The target is a four helix bundle protein from Bacillaceae, possibly one domain of a longer chain.

Target sequence: MYKDFRELNVSQRIRAYDKGIYGISITFPKFEERELGSQLRRASSSVYLNLAEGNGQGYEKKEITHLSTCLGSLAEVKACLDLALDRSYIDQETHKSFDKEATEFIKILYKLKSNLESKS

Starting nanobody, numbered sequentially like the target: QVQLVESGGGLVQAGDSLRLACAASGITLSDYAMGWFRQAPGKEREYIARILRTGLWAYYADSVKGRYTISRDNAKNTAYLQMNSLKPEDTANYYCAALKRLDTRGGEEDYDYWGQGTQVTVSS

Computed backbone of the complex, before any changes:
């Protein structure tokens, strides 16, 4: 049965997270626009886009593959945030808040992936 | 001369809502992250909410998450704290604060400017 991925609580949270990531990335120094800023934005949007693509297929193996990509993209977001912190583009409390939310997404999406794997 | 002035506090019943405002003068709030803190009698000050300078990311202490919403109106140079489903344990003096520097922890000790506080009392 098709269910719109936008109705998932995690989907709505990931969308809000991406808005926050966009917000900090545009405050980086201008020379980072095509560098760390671009890498961070791309990794963040990849999470949402892969969640959407996996949900729309109706094929469990393909959905599992897209969830795995989401998990990899979340790891990349965390790494980009570490670099932003190292470069003083964000403070420690800001880094902590984004890192904590990314960890929550990893837990949620890993559970979804694990549930699908147990069905096959 | 920089001033942050909280308003909107008062005495309310459990379950009620309140909206606090933090009006700034002497600085342009769009350059600052804004935080809300509270201090109950006999307790240490608690960091409860923060909104980044763009307004695109906000986060909360677990004690208020889901009940409180921080926001900002940069055109009015004002930050807000909407408090819903208030409980007696939310009784405290509430402070707003502004933070510009990013090469810090971003915690209570790093905030550049503080308001004098507004009292919120929630009776059962």
């Amino acid at each position: 049965m098709y269910k719109d991925f936008r109705e998932l609580n995690v989907s709505q949270r990931i969308r809000a997270y991406d808005k926050g990531i966009y917000g900090i990335s545009i405050t980086f120094p201008k020379f980072e626009e095509r560098e760390l800023g671009s890498q961070l934005r791309r990794a963040s949007s990849s999470v949402y886009l892969n969640l959407a693509e996996g949900n729309g297929q109706g094929y469990e193996k393909k959905e599992i593959t897209h969830l795995s990509t989401c998990l990899g993209s979340l790891a990349e977001v965390k790494a980009c945030l570490d670099l932003a912190l190292d470069r003083s583009y964000i403070d420690q409390e800001t880094h902590k808040s984004f890192d904590k939310e990314a960890t929550e997404f990893i837990k949620i999406l890993y559970k979804l992936k694990s549930n699908l794997e147990s069905k096959s | 001369q920089v001033q942050l002035v909280e308003s909107g506090g008062g005495l309310v019943q459990a379950g009620d809502s309140l909206r606090l405002a933090c009006a700034a003068s002497g600085i342009t709030l769009s350059d600052y992250a804004m935080g809300w803190f509270r201090q109950a009698p006999g307790k240490e000050r608690e960091y409860i909410a923060r909104i980044l300078r763009t307004g695109l990311w906000a986060y909360y202490a677990d004690s208020v998450k889901g009940r409180y919403t921080i926001s900002r109106d940069n055109a009015k140079n004002t930050a807000y704290l909407q408090m819903n489903s208030l409980k007696p344990e939310d009784t405290a003096n509430y402070y707003c604060a502004a933070l510009k520097r990013l090469d810090t922890r971003g915690g209570e000790e790093d905030y550049d400017y503080w308001g004098q506080g507004t009292q919120v009392t929630v009776s059962s």

All structures here are predictions, and every outcome is computed from them rather than measured.

The first candidate combines Y59F in the binder's CDR2 with D103G in CDR3, and ranks far lower than the starting design. Y59 originally rests against target E93 and S97, while D103 only grazes target S88. The variant has no reliable predicted pose. Losing the tyrosine hydroxyl or loosening CDR3 with glycine could each be responsible, and the starting design remains the reference.

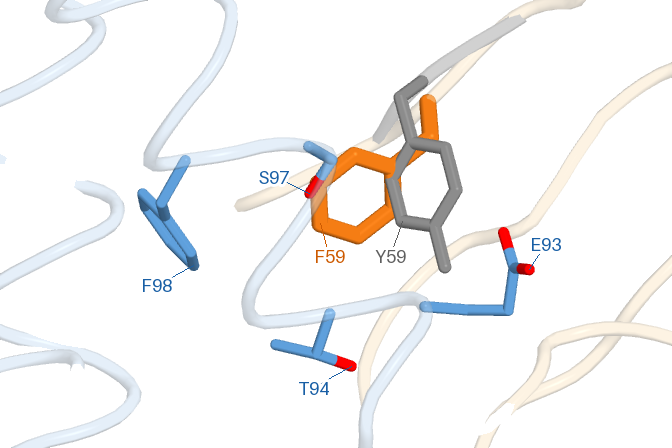
Y59F laid onto the earlier pose near target E93, T94, S97 and F98, with the old side chain gray, the new one orange and target residues blue. Only one of the repeated predictions is pictured each time, with dashes for its possible hydrogen bonds; some don't hold up in repeat predictions, and the text doesn't count them.

R50L, in CDR2, is expected to reduce affinity sharply. The arginine forms a salt bridge with target D91, which leucine cannot replace, and the complex is no longer modelled with confidence. This acidic spot probably needs a positively charged partner.

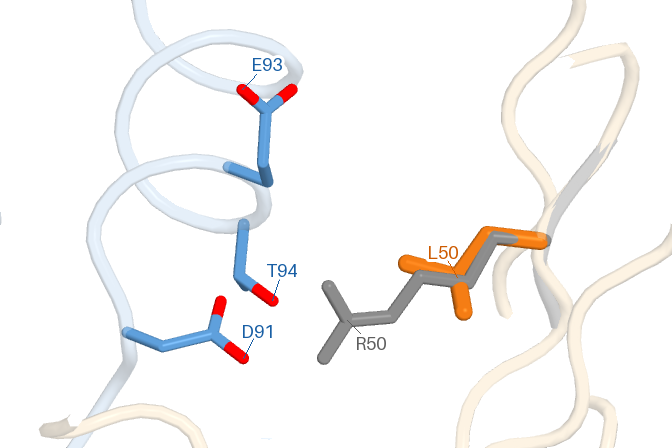
R50L laid onto the earlier pose, beside target D91, E93 and T94.

T104V, in CDR3, ranks higher and becomes the reference. Threonine only brushes target D91 and Q92, whereas with valine the binder makes a backbone-to-backbone hydrogen bond to Q92. The two side chains have nearly the same shape, so exchanging a hydroxyl for a methyl may help indirectly, by settling the loop against the target's main chain.

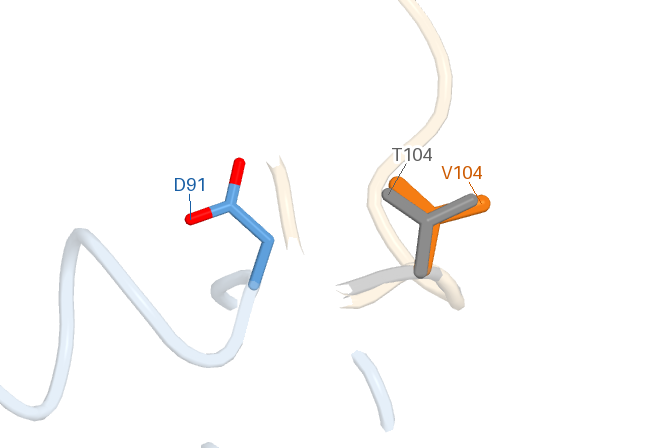
T104V beside target D91.

Together, Y59L and R105K are expected to enhance affinity, and both are carried forward into the new reference. Before the change, Y59 packs against target T94 and S97 and hydrogen-bonds to the T94 backbone; leucine keeps only the S97 contact. Lysine at 105 preserves the backbone hydrogen bonds to target Q92 and E93 and the packing on Q92, but gives up arginine's salt bridge with E93. These lost contacts do not explain the gain, and neither mutation can be credited alone.

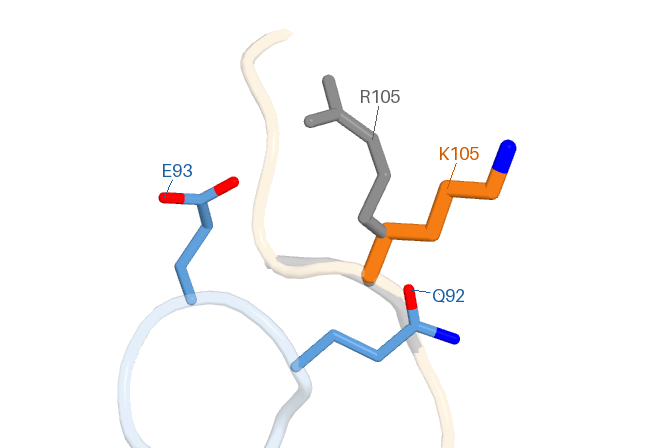
R105K beside target Q92 and E93.

With K105Y, the candidate ranks far lower than the reference. Lysine's backbone bonds to target Q92 and E93 give way to a model with no dependable pose. Arginine and lysine both fit here, which suggests that a flexible, positive side chain suits the neighbourhood of acidic E93 better than a bulky neutral ring.

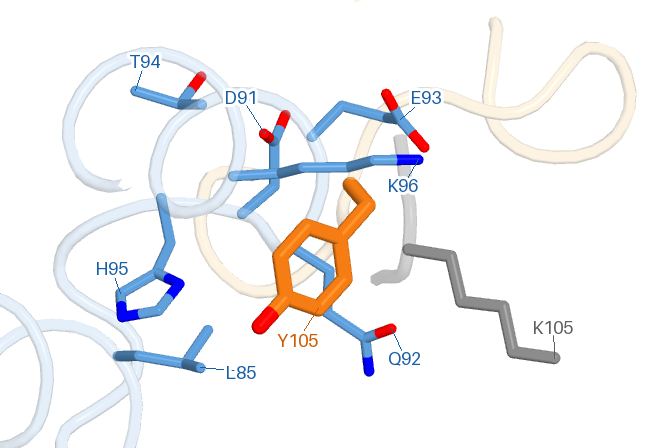
K105Y laid onto the earlier pose, among target L85 and D91 through K96.

Placing two prolines in CDR3, L102P and K105P, is expected to reduce affinity greatly. In the reference, L102 lies against target Y89 and K105 pairs with the backbone of Q92 and E93; the variant cannot be placed confidently. Proline has no amide hydrogen to donate and restricts the main chain, so it plausibly disrupts this pairing, though the two effects cannot be separated.

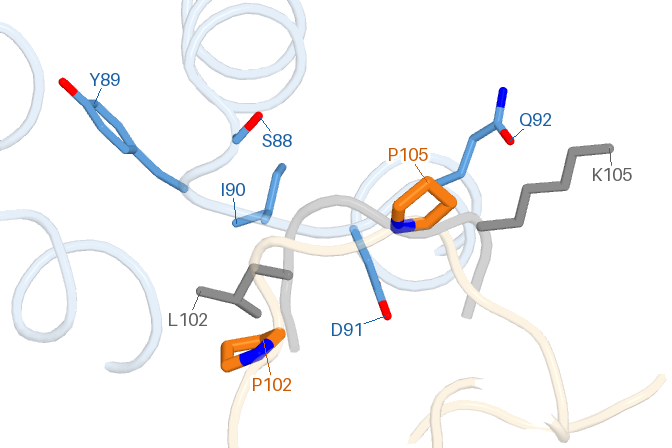
L102P and K105P near target S88, Y89, I90, D91 and Q92.

L59I ranks about level with the reference, which keeps its leucine. Isoleucine holds the contact with target S97 and adds one with E93, to no evident benefit. This part of the helix surface appears to accept either aliphatic shape.

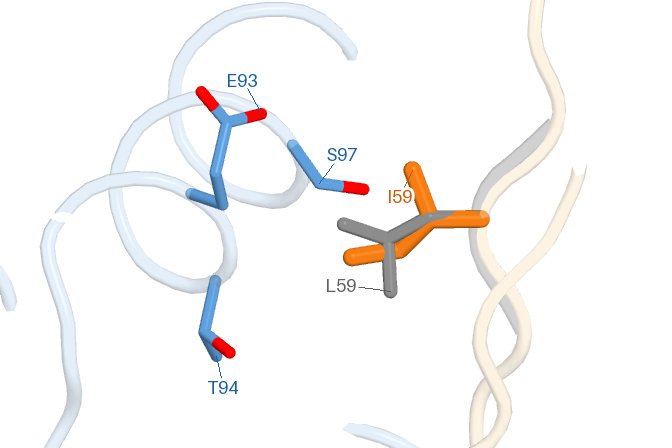
L59I beside target E93, T94 and S97.

The pair V104T and G106H ranks far lower. T104 hydrogen-bonds to target S88 instead of the Q92 backbone, and H106 finds no stable contact where glycine sat lightly by target D91 and E93. Binder L59 gains packing on T94 and L102 a backbone bond to D91, but L52 loses target T94 and F98, and L56 loses G23. The CDR3 changes seem to shift the whole binder at the expense of CDR2's hydrophobic contacts.

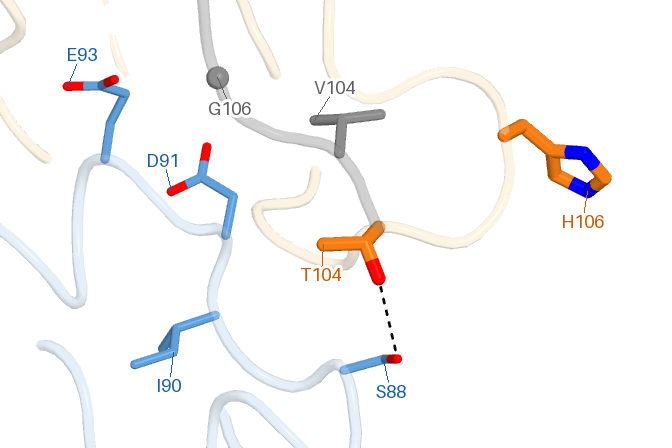
V104T and G106H near target S88, I90, D91 and E93.

A large reduction in affinity is expected from L59V combined with V104T. Yet V59 still touches target S97, T104 keeps the backbone bond to Q92, and binder T54 gains a contact with target G23. The contacts leave the drop unexplained. Threonine at 104 ranked below valine earlier, so it may contribute, as may the shorter side chain at 59.

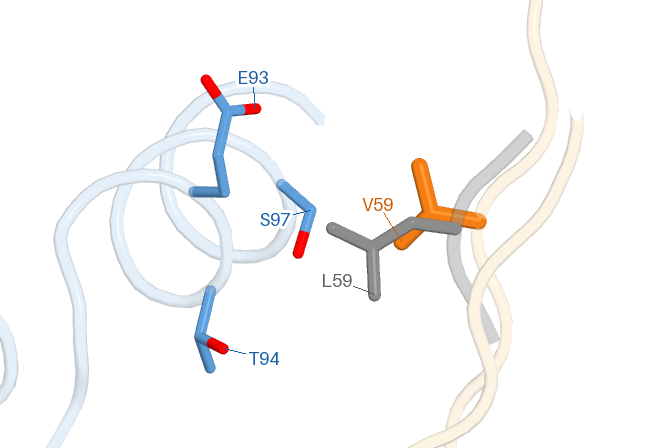
L59V beside target E93, T94 and S97.

D103S leaves the candidate ranked far lower. Aspartate makes only glancing contact with target S88, and serine is similarly peripheral beside I90, D91 and Q92. The losses lie elsewhere: binder L52 leaves target T94, L102 leaves Y89, and V104 loses its backbone bond to Q92. D103 may therefore help shape CDR3, an idea consistent with the earlier candidate containing D103G.

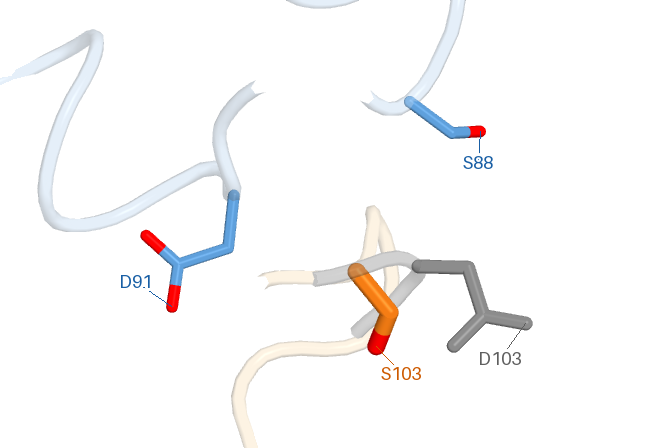
D103S near target S88 and D91.

V104H is expected to reduce affinity substantially. Histidine merely skims target D91 and Q92, without valine's backbone bond. New contacts appear: a salt bridge from binder D62 to target K100, a backbone bond from L102 to D91, and packing of D103 on S88. Meanwhile, binder L52, L56 and L102 lose their packing on target T94, G23 and Y89, respectively. Valine outranks both polar residues tried here, perhaps because a compact nonpolar side chain seats the loop best.

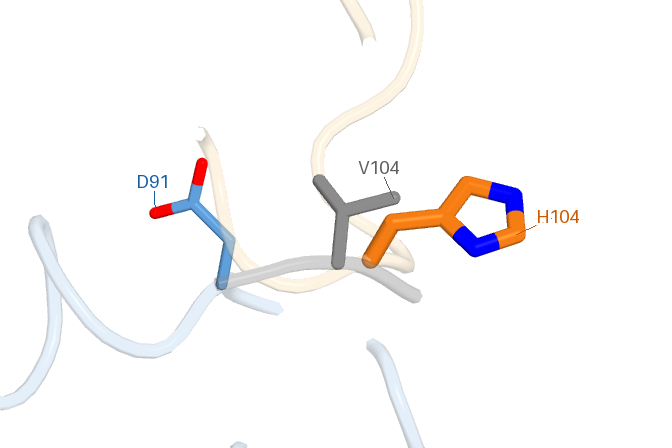
V104H beside target D91.

L52P, in CDR2, also ranks far lower. Leucine packs against target T94 and F98, and with proline no convincing pose emerges. Proline probably both shortens the reach to this hydrophobic patch and strains the start of the loop.

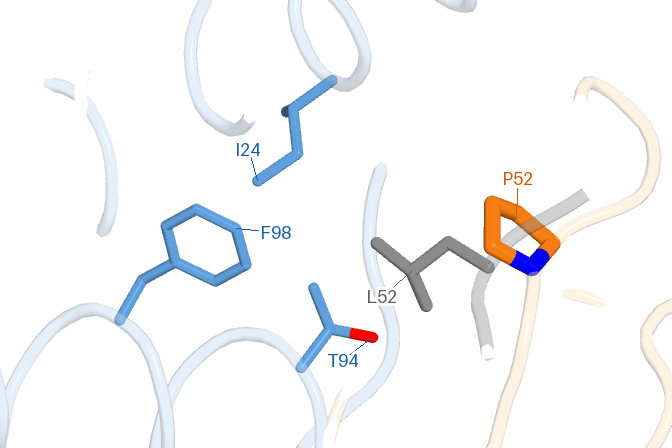
L52P near target I24, T94 and F98.

For the CDR3 pair L99I and L102W, the expected reduction in affinity is large. I99 loses leucine's faint contact with target D91. Tryptophan extends the packing at 102 from target Y89 to I90, D91 and T94, but binder V104 loses its backbone bond to Q92. The larger ring may displace the loop, or the branching of isoleucine may reshape its base; either way, broader contact does not compensate.

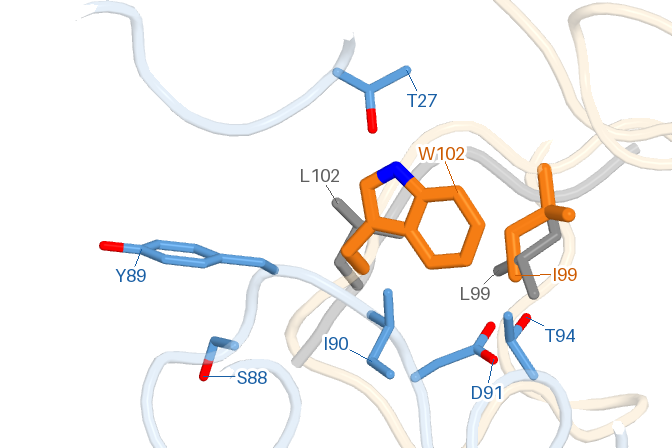
L102W and L99I near target T27, S88 through D91, and T94.

Combining L56I in CDR2 with G107N in CDR3 yields a candidate that ranks far lower. In the reference, L56 lies over target K19 and G23, and G107 just reaches E93. The variant's placement is uncertain. Isoleucine may fit the flat helix surface at G23 less well, or CDR3 may need glycine's flexibility, but neither mutation is tested alone.

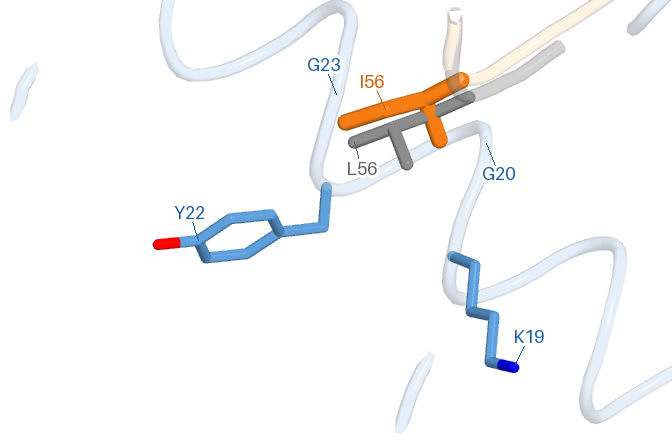
L56I beside target K19, G20, Y22 and G23.

L99K is expected to reduce affinity steeply. Leucine hardly touches target D91, and although lysine could in principle pair with that aspartate, no trustworthy pose results. L99 may matter mainly as hydrophobic support for CDR3, and a second positive charge might also compete with binder R50.

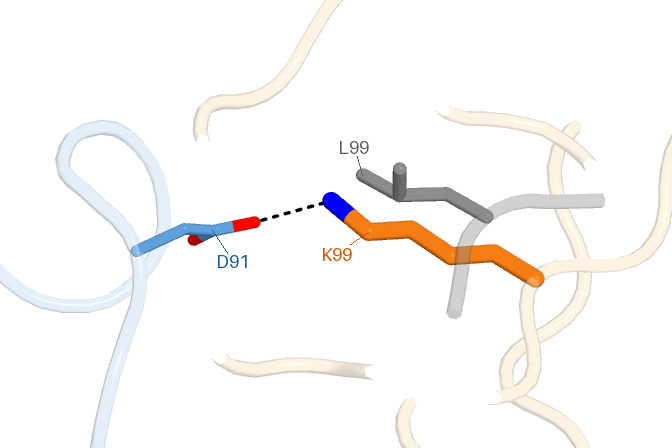
L99K near target D91.

The candidate carrying L52H and G106H ranks far lower. L52 normally covers target T94 and F98, with G106 at the margin of D91 and E93, but the double histidine variant has no well-defined pose. A polar ring may suit the F98 patch poorly, and position 106 may lack room for one. G106H appears in both this and an earlier lower-ranked pair, never alone.

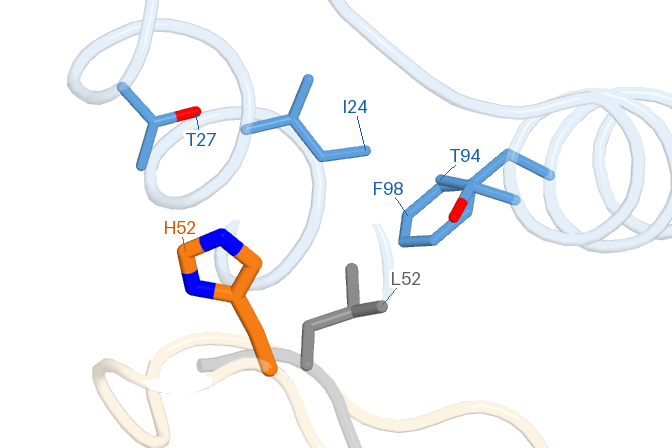
L52H near target I24, T27, T94 and F98.

A major reduction in affinity is expected for R50T. Threonine is too short and lacks the charge to reproduce the salt bridge with target D91, and the predicted pose is again unreliable. With both a polar and a nonpolar replacement faring this way, arginine's charge and reach look important.

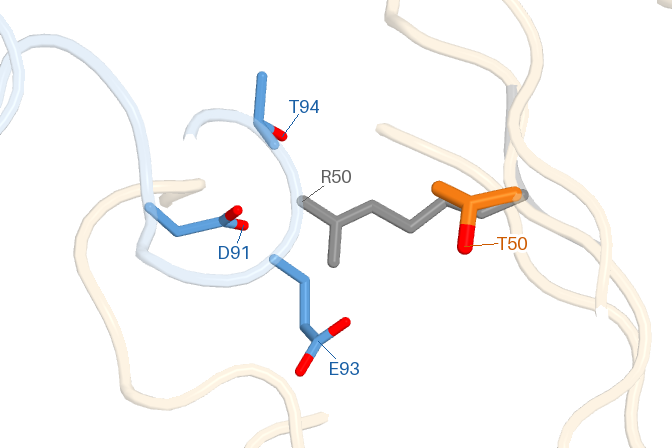
R50T laid onto the earlier pose, beside target D91, E93 and T94.

L59H ranks far lower than the reference. Histidine touches target S97 just as leucine does, but binder R53 loses its packing on target T27. The local contacts offer little explanation; the polar ring may tilt CDR2 enough to disturb its other edge.

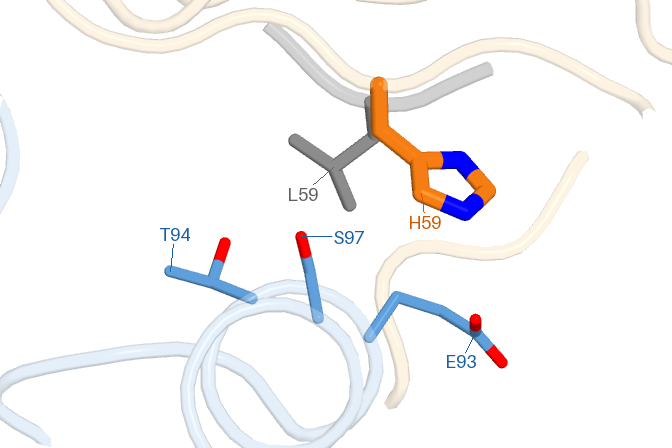
L59H beside target E93, T94 and S97.

The best design overall carries Y59L, T104V and R105K. It ranks higher than the start and has a confidently predicted interface.

Final sequence: QVQLVESGGGLVQAGDSLRLACAASGITLSDYAMGWFRQAPGKEREYIARILRTGLWALYADSVKGRYTISRDNAKNTAYLQMNSLKPEDTANYYCAALKRLDVKGGEEDYDYWGQGTQVTVSS

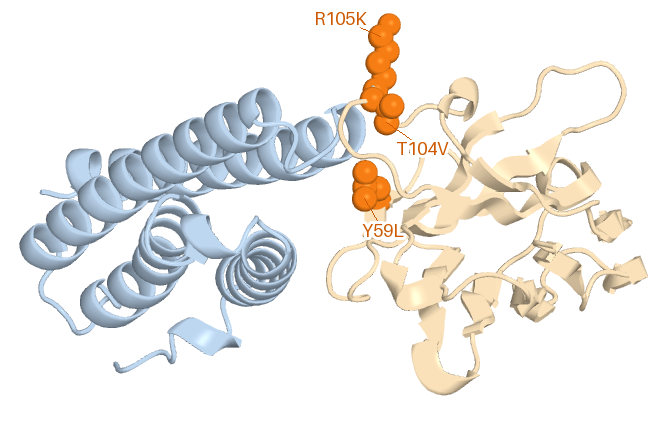
The final complex, with the target pale blue, the binder pale orange and the side chains that differ from the start as orange spheres.

The predictions favor a binder that covers the target's helices with CDR2 and pairs with its backbone through CDR3. In CDR2, they favor arginine at 50 for target D91, leucine at 52 for T94 and F98, and leucine or isoleucine at 59 for S97. L56 covers target K19 and G23. Binder W57 packs against Y17, G20, F98 and E101 and hydrogen-bonds to S97, while R53 rests on T27, although neither of these two is tested by mutation.

In CDR3, the favored arrangement has leucine at 102 against target Y89, valine at 104, and a flexible basic residue at 105, with backbone bonds to target Q92 and E93. L99 and D103 are worth keeping despite their slight contact, as are glycines 106 and 107 on weaker evidence from paired mutations. The predictions disfavor removing the charge at 50, putting proline in the contact loops, and placing histidine at 59 or 104 or tyrosine at 105. New contacts do not appear to pay when they cost the existing leucine packing or the backbone pairing with Q92.